The target was the mitochondrial heat shock 22 kDa protein of Phtheirospermum japonicum.

Target sequence: MSRYMKLKHTDDALHLRFFMPGVAKEDAKVYLDKSELVAEGVKEKDFEDDKDDYMLRFRIHLPMHHVKANAITTEMKNGALKVCVPLINAQLLQPCF

Starting nanobody, numbered sequentially along the chain: QVQLVESGGGLVQAGGTLKLSCAASGSISSLYSMAWYRQAPGKQRELVASILSPDMNYYADSVKGRFTISKDNAENTLYLRMNSLKPEDTAVYYCKATYRRGDRAKKYWGQGTQVTVSS

Folding the sequences together gives this model.
Amino acid sequence: MSRYMKLKHTDDALHLRFFMPGVAKEDAKVYLDKSELVAEGVKEKDFEDDKDDYMLRFRIHLPMHHVKANAITTEMKNGALKVCVPLINAQLLQPCF
Amino acid sequence: QVQLVESGGGLVQAGGTLKLSCAASGSISSLYSMAWYRQAPGKQRELVASILSPDMNYYADSVKGRFTISKDNAENTLYLRMNSLKPEDTAVYYCKATYRRGDRAKKYWGQGTQVTVSS
């Protein structure tokens, strides 16, 4: 789990990175399920004779009382899904990416 | 099996507007995502727009501010409203849908609809 997901806590936000090679931008989703952030992706099958593509799913518990859930942003770059979860009381206009 | 049927393409003058539709039919599986792609003659198929999450849509840089993707969940229909069309937007436009089946997913493509923008 930890080799495929990284978390960094700054003064303004939680920054998450999920390793998702082979996942197209239109196939990556981030949403909240109760107190968990869920990141999903559709990974292209490894071999042409595989039947279907794979679903990737990552879950991480968020301190929901400390984050602005409605302000979560995402970026797909270099095979990684980056997620920025702003903290409550973050006052500065700092870009997440 | 899922079938995707695109419509709404045609010939339009530069600066014009078109609205593409993609009706999905025959599906019992959970829909995971939908997107519009396009392919110009002699070029690779490229992502134009997708519904990334309930609160976020993706747009290629070349279409931002001009195109709007939307979905009618009751009719299971994806739309692409294209404003301020340019000759460079001339392409066959394809709908793609991805359906979740447990820990696997399956992708479906429509047959495409031609958009031609004259100068």

All structures and binding effects described here were computed, and none was measured.

The first variant carried p.Tyr32Leu in CDR1. The binder's Tyr32 had packed against target Asp27, Lys29, Glu40, Val42 and Met55, hydrogen bonding to the backbone of Asp27 and Glu40 and, through its own backbone, to Lys29. The change was predicted to impair binding severely, and no reliable pose emerged. Leucine is hydrophobic but has neither the broad ring nor the hydroxyl, so it probably could not span this partly polar site.

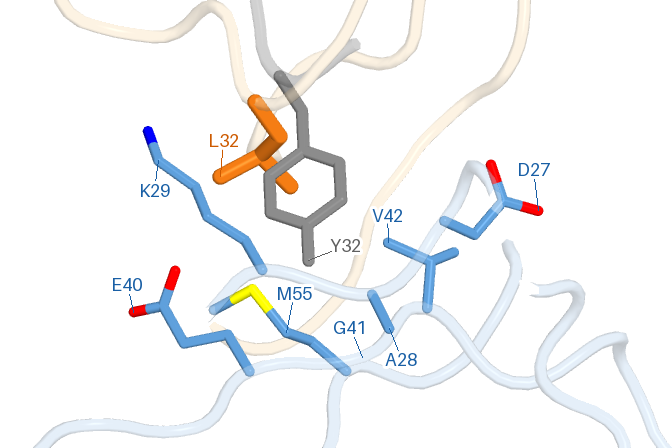
Close-up of p.Tyr32Leu with target Asp27, Lys29, Glu40, Val42 and Met55, showing the old side chain in gray, the new one in orange and target residues in blue. The close-ups each come from a single predicted structure, whose polar contacts are dashed; the text goes by what most predictions agree on, which may be fewer bonds.

Next, p.Ser33Tyr replaced a CDR1 serine that hydrogen bonded to target Asp27. Binding was predicted to diminish sharply. The variant could not be placed with confidence, perhaps because a ring did not fit where the small serine had met the carboxylate.

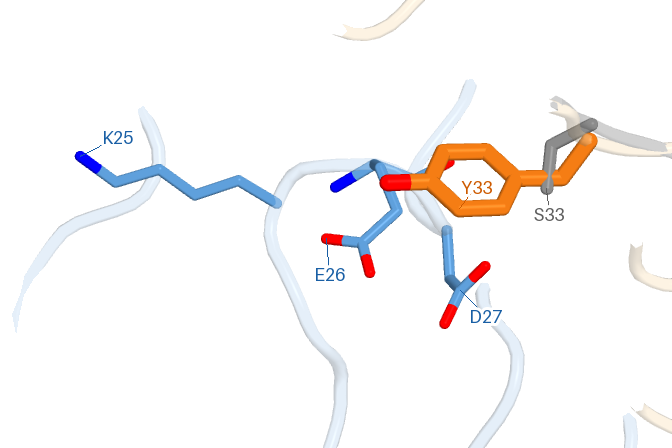
The p.Ser33Tyr variant laid onto the parent's pose, beside target Lys25, Glu26 and Asp27.

With p.Tyr32Asn, a short amide replaced the ring lying between target Asp27 and Met55. This was predicted to impair binding greatly, and the pose became uncertain. Asparagine can form hydrogen bonds, but it probably lacked tyrosine's reach and packing surface.

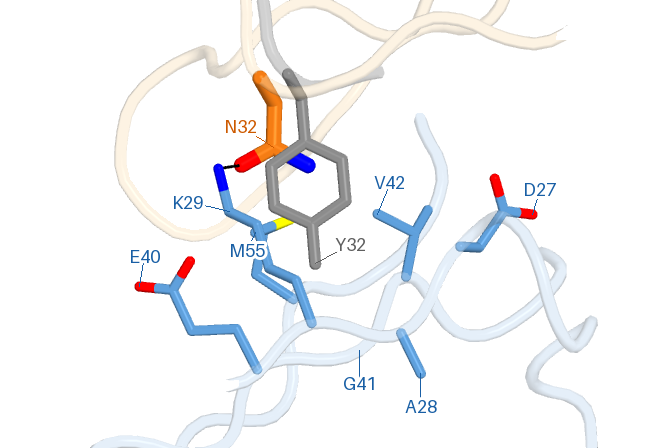
The site of p.Tyr32Asn, with target Asp27, Lys29, Glu40, Val42 and Met55.

In CDR3, p.Lys106Tyr altered a lysine that only grazed target Asp52. The variant was predicted to bind far more weakly and had no dependable pose. So light a contact did not explain the loss, although removing a positive charge near the acidic 51–53 loop region of the target may have mattered.

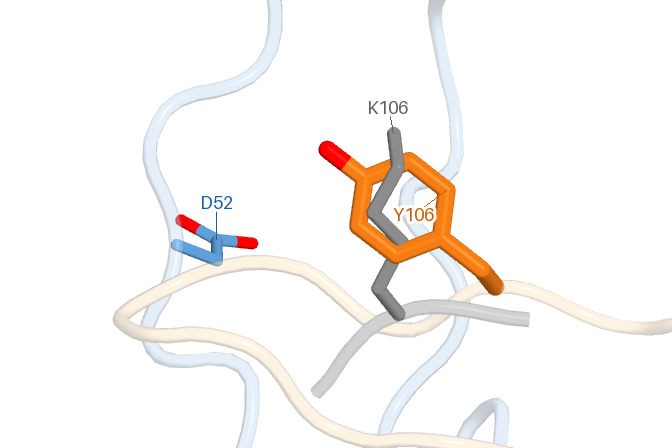
Close-up of p.Lys106Tyr near target Asp52.

One variant combined p.Tyr32Glu with p.Leu52Asn, replacing both the CDR1 ring and a CDR2 leucine that rested on target Glu26. Together they were predicted to diminish binding drastically, leaving the complex unresolved. A carboxylate near target Asp27 and Glu40 could have been repelled, but the effects of the two changes were not separated.

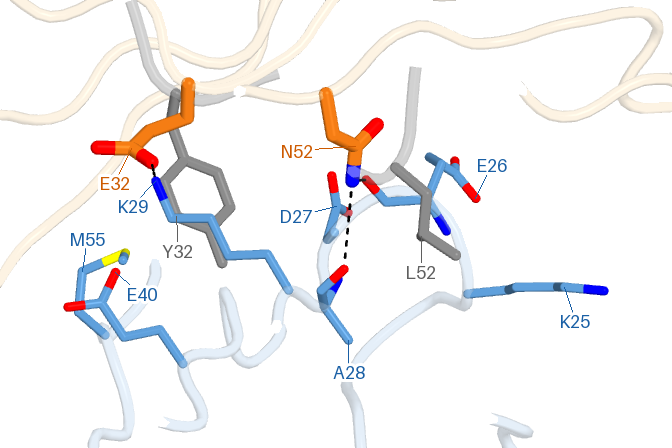
The changes p.Tyr32Glu and p.Leu52Asn, with target Glu26, Asp27, Lys29, Glu40 and Met55.

Another paired p.Tyr32Gln with p.Ala105Ser. The binder's Ala105, in CDR3, had packed on target Val42 and Met55, as Tyr32 did, and shared a backbone hydrogen bond with target Asp53. The pair was predicted to impair binding heavily, and no convincing pose was found. Both changes put polar groups against a hydrophobic patch, though losing the ring might have been enough alone.

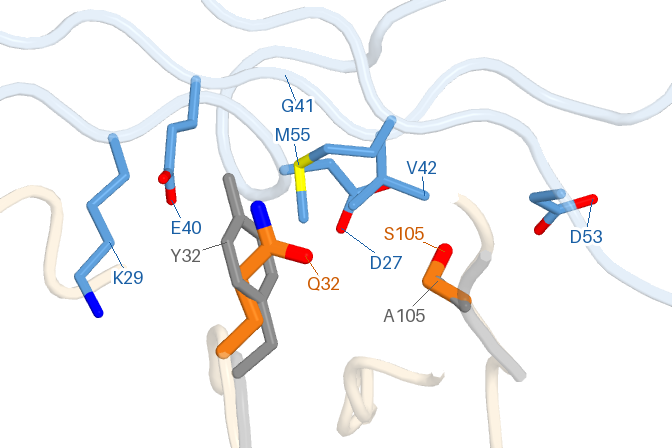
The changes p.Tyr32Gln and p.Ala105Ser, with target Asp27, Glu40, Val42, Asp53 and Met55.

The CDR3 change p.Thr98Ile replaced a threonine that hydrogen bonded to target Asp27 and packed on Val42. It was predicted to improve binding, and this variant became the parent. Isoleucine gave up the hydrogen bond and kept the Val42 contact. Its larger nonpolar surface plausibly suited the valine, while the lost bond appeared dispensable.

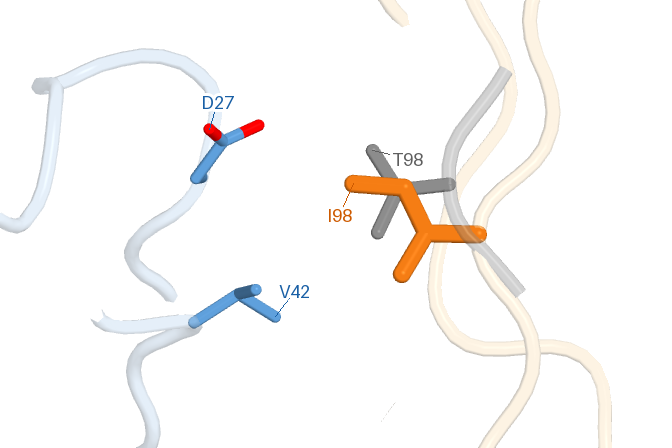
Close-up of p.Thr98Ile with target Asp27 and Val42.

On this parent, p.Tyr32Trp enlarged the CDR1 ring, whose packing and hydrogen bonds now also reached target Gly41. Predicted binding was essentially unchanged, and the parent was kept. Tryptophan covered much the same surface, adding target Ala28 and leaving Gly41, and hydrogen bonded to Glu40. The binder's Arg100 also settled on target Met55 and moved away from Lys29. A large aromatic with a hydrogen bond donor seemed to meet the site's needs.

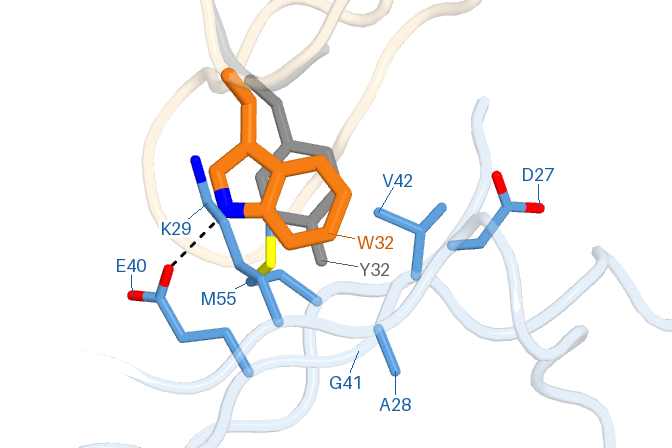
The site of p.Tyr32Trp, with target Asp27, Ala28, Lys29, Glu40, Gly41, Val42 and Met55.

The change p.Tyr32Asn returned alongside p.Arg100Ile. In addition to the ring, this removed a CDR3 arginine that formed a salt bridge with target Glu40 but lay near the like charges of Lys29 and Arg57. Binding was predicted to diminish greatly, with no trustworthy pose. Asparagine at binder position 32 had already been as damaging alone, so little could be inferred about Arg100.

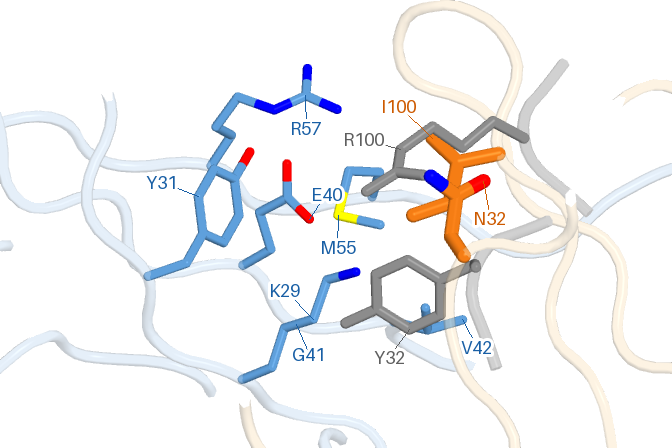
The changes p.Tyr32Asn and p.Arg100Ile, with target Lys29, Glu40, Val42, Met55 and Arg57.

In CDR2, p.Ser50Tyr replaced a serine at the very edge of contact with target Glu26. It was predicted to impair binding. The tyrosine packed on target Lys25 and Glu26, and gains elsewhere included a salt bridge from binder Lys96 to Glu26. However, binder Leu52 lost its packing on Glu26 and its backbone bond to target Lys29, and binder Met56 left Lys29. The ring probably won its contacts by displacing the rest of the loop.

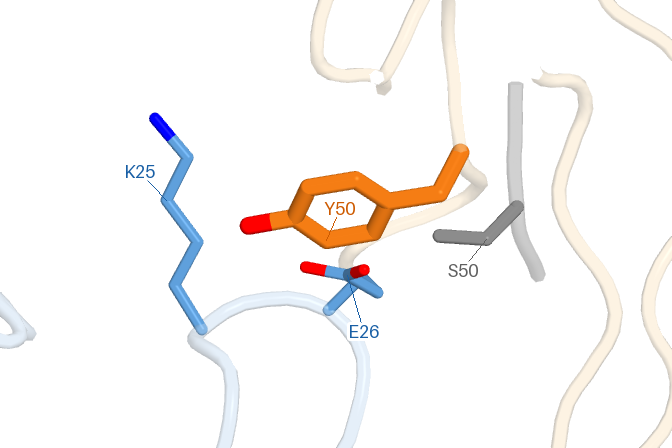
Close-up of p.Ser50Tyr with target Lys25 and Glu26.

The change p.Leu52Ser shortened the CDR2 leucine, which in this parent packed on target Glu26, Asp27 and Lys29 and bonded to Lys29 through its backbone. It was predicted to leave binding about the same and was not kept. Serine only brushed Lys29, and binder Lys106 lost a salt bridge to target Asp52. The neighbouring binder Ser53 took over the backbone bond to Lys29, which may have compensated.

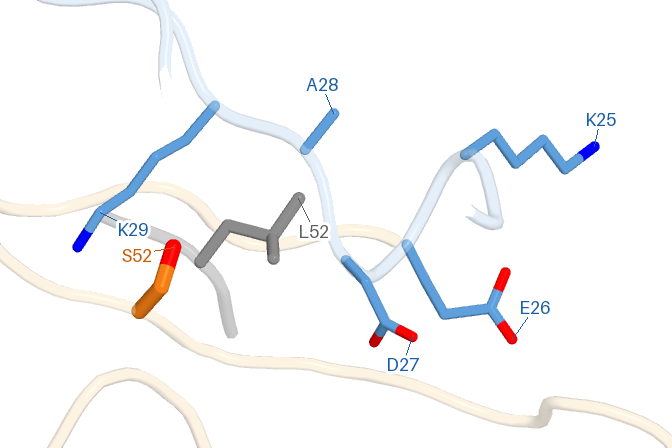
The site of p.Leu52Ser, with target Glu26, Asp27, Ala28 and Lys29.

With p.Ile98Tyr, a ring replaced the isoleucine resting on target Val42. No appreciable change in binding was predicted, so isoleucine stayed. Tyrosine packed on target Asp27, Val42 and Asp53 and hydrogen bonded to Asp53, while binder Ser33, Ser50 and Lys96 gained contacts with target Glu26 or Asp27. Against this, binder Lys107 lost its salt bridge to Asp53, and CDR2 loosened from target Lys29. The gains and losses apparently cancelled.

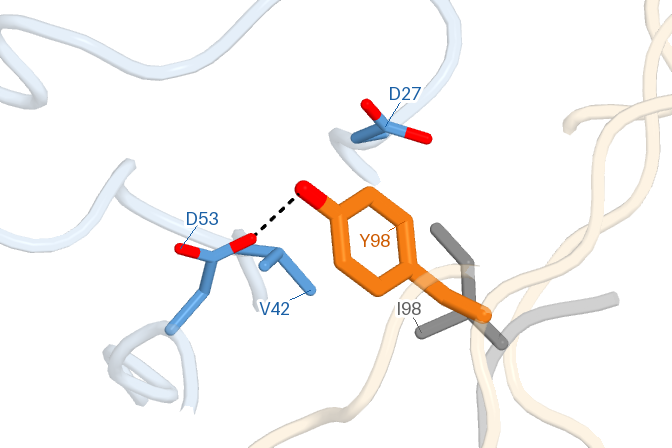
Close-up of p.Ile98Tyr with target Asp27, Val42 and Asp53.

The changes p.Lys106Arg and p.Lys107Arg replaced adjacent CDR3 lysines that formed salt bridges with target Asp52 and Asp53, respectively. The pair was predicted to boost binding, and both passed into the new parent. Each arginine kept its bridge, and Arg107 also reached target Asp27. Broad guanidinium groups probably suited these clustered carboxylates, though neither change was tried alone.

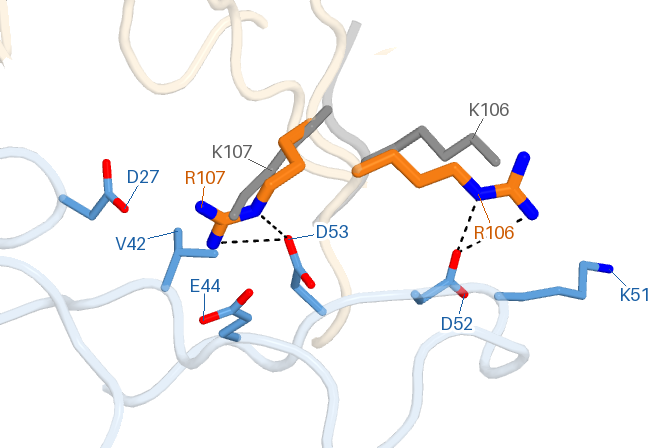
The changes p.Lys106Arg and p.Lys107Arg, with target Asp27, Glu44, Lys51, Asp52 and Asp53.

Then p.Tyr32Ala cut back to a methyl group the side chain that packed on target Asp27, Lys29, Glu40, Val42 and Met55. This was predicted to impair binding profoundly, and no stable placement was obtained. Even with the revised CDR3, the interface appeared to depend on an aromatic here.

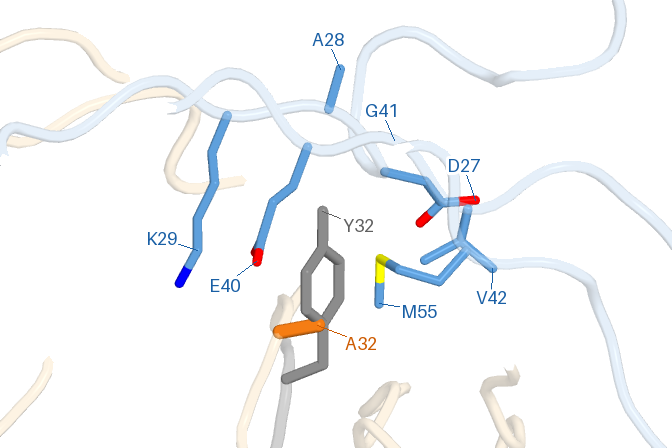
The site of p.Tyr32Ala, with target Asp27, Lys29, Glu40, Val42 and Met55.

Two CDR3 leucines were introduced by p.Gly102Leu and p.Arg106Leu. The glycine had lightly touched target Met55, and the arginine had formed a salt bridge with Asp52. Together the changes were predicted to diminish binding. The binder's Leu102 found no lasting contact, and Leu106 merely packed on Asp52. Losing the charge pair was a likely cause, although replacing a flexible glycine could also have strained the loop.

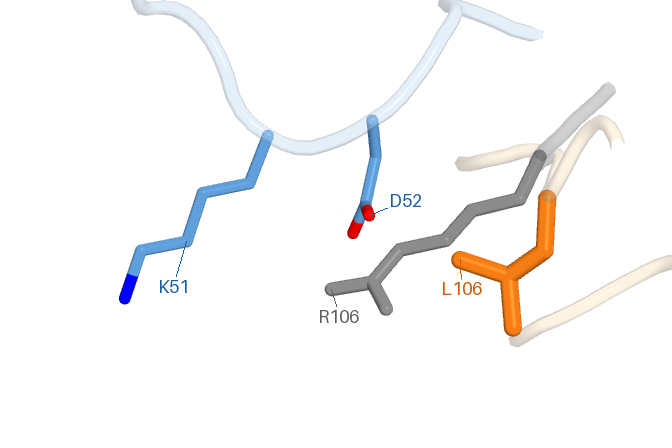
Close-up of p.Arg106Leu with target Lys51 and Asp52.

A further variant joined p.Tyr32Glu to p.Arg106Tyr, replacing the ring over target Val42 and Met55 and the arginine paired with Asp52. It was predicted to impair binding severely and yielded no credible pose. Either change could have sufficed, given the earlier results at both positions, and both made the binder more negative against an acidic surface.

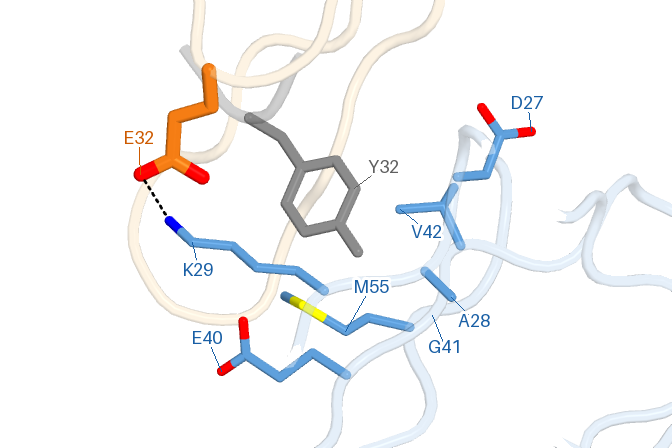
Close-up of p.Tyr32Glu with target Asp27, Lys29, Glu40, Val42 and Met55.

The pair p.Leu52Asn and p.Gly102Met altered the leucine lying along target Glu26 to Lys29 and the glycine skimming Met55. Predicted binding hardly moved, and the parent stood. The binder's Asn52 hydrogen bonded to the backbone of target Glu26 and Ala28, Met102 scarcely met Met55, and binder Met56 lost its packing on target Lys29. Polar bonds may have stood in for the leucine's packing. This tolerance suggested that Glu32 had caused the earlier collapse of the variant containing Asn52.

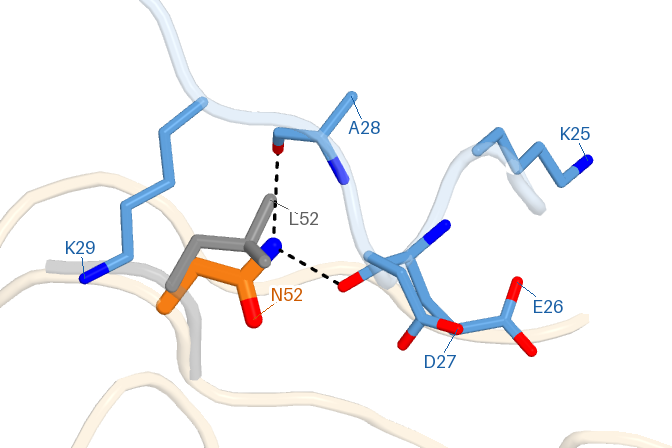
The site of p.Leu52Asn, with target Glu26, Asp27, Ala28 and Lys29.

Within CDR2, p.Leu52Phe was combined with p.Tyr58Asn. The leucine had packed on target Glu26 to Lys29, with a backbone bond to Lys29, and the tyrosine had leaned on target Lys25. The pair was predicted to improve binding and was retained. The binder's Phe52 covered the same stretch without the backbone bond, and Asn58 made no persistent contact. Binder Tyr32 lost its own backbone bond to Lys29 and its packing on target Glu40. A flat ring may have fitted the stretch more closely, but the contacts did not clearly explain the gain, and neither change was isolated.

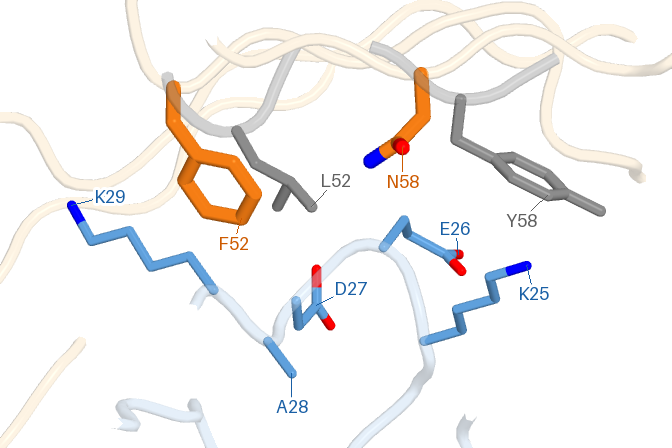
The changes p.Leu52Phe and p.Tyr58Asn, with target Lys25, Glu26, Asp27, Ala28 and Lys29.

That variant was the best overall, carrying p.Leu52Phe, p.Tyr58Asn, p.Thr98Ile, p.Lys106Arg and p.Lys107Arg. It had a confidently modelled interface and was predicted to bind far better than the starting nanobody.

Final sequence: QVQLVESGGGLVQAGGTLKLSCAASGSISSLYSMAWYRQAPGKQRELVASIFSPDMNNYADSVKGRFTISKDNAENTLYLRMNSLKPEDTAVYYCKAIYRRGDRARRYWGQGTQVTVSS

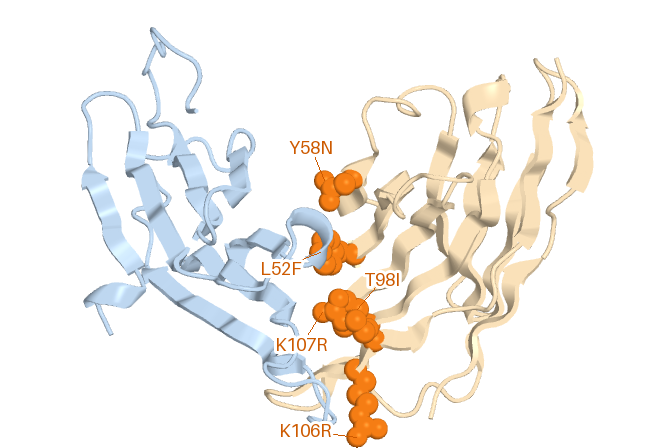
The whole final complex, with the target in pale blue, the binder in pale orange and side chains that differ from the start as orange spheres.

Overall, the predictions favored a binder that covered the hydrophobic patch at target Val42 and Met55 and brought positive charge to the surrounding carboxylates. Binder position 32 needed a large aromatic able to donate a hydrogen bond, either tyrosine or tryptophan. At binder position 98, isoleucine was preferred to threonine against Val42, and tyrosine did about as well. Arginines at binder positions 106 and 107 were favored as a pair, together engaging target Asp27, Glu44, Asp52 and Asp53 in the final model. Binder position 52 was permissive, with phenylalanine, accompanied by Asn58, doing best.

Other binder contacts persisted without being tested individually: framework Tyr37 and Leu47 on target Glu26, Lys96 with target Asp27, Arg100 with target Glu40, and the backbone bonds from Asp103 and Ala105 to target Met55 and Asp53. The predictions argued against nonaromatic residues at binder position 32, bulky rings in place of Ser33 or Ser50, and uncharged residues at position 106. They also gave little reward for added contacts that came at the expense of existing ones.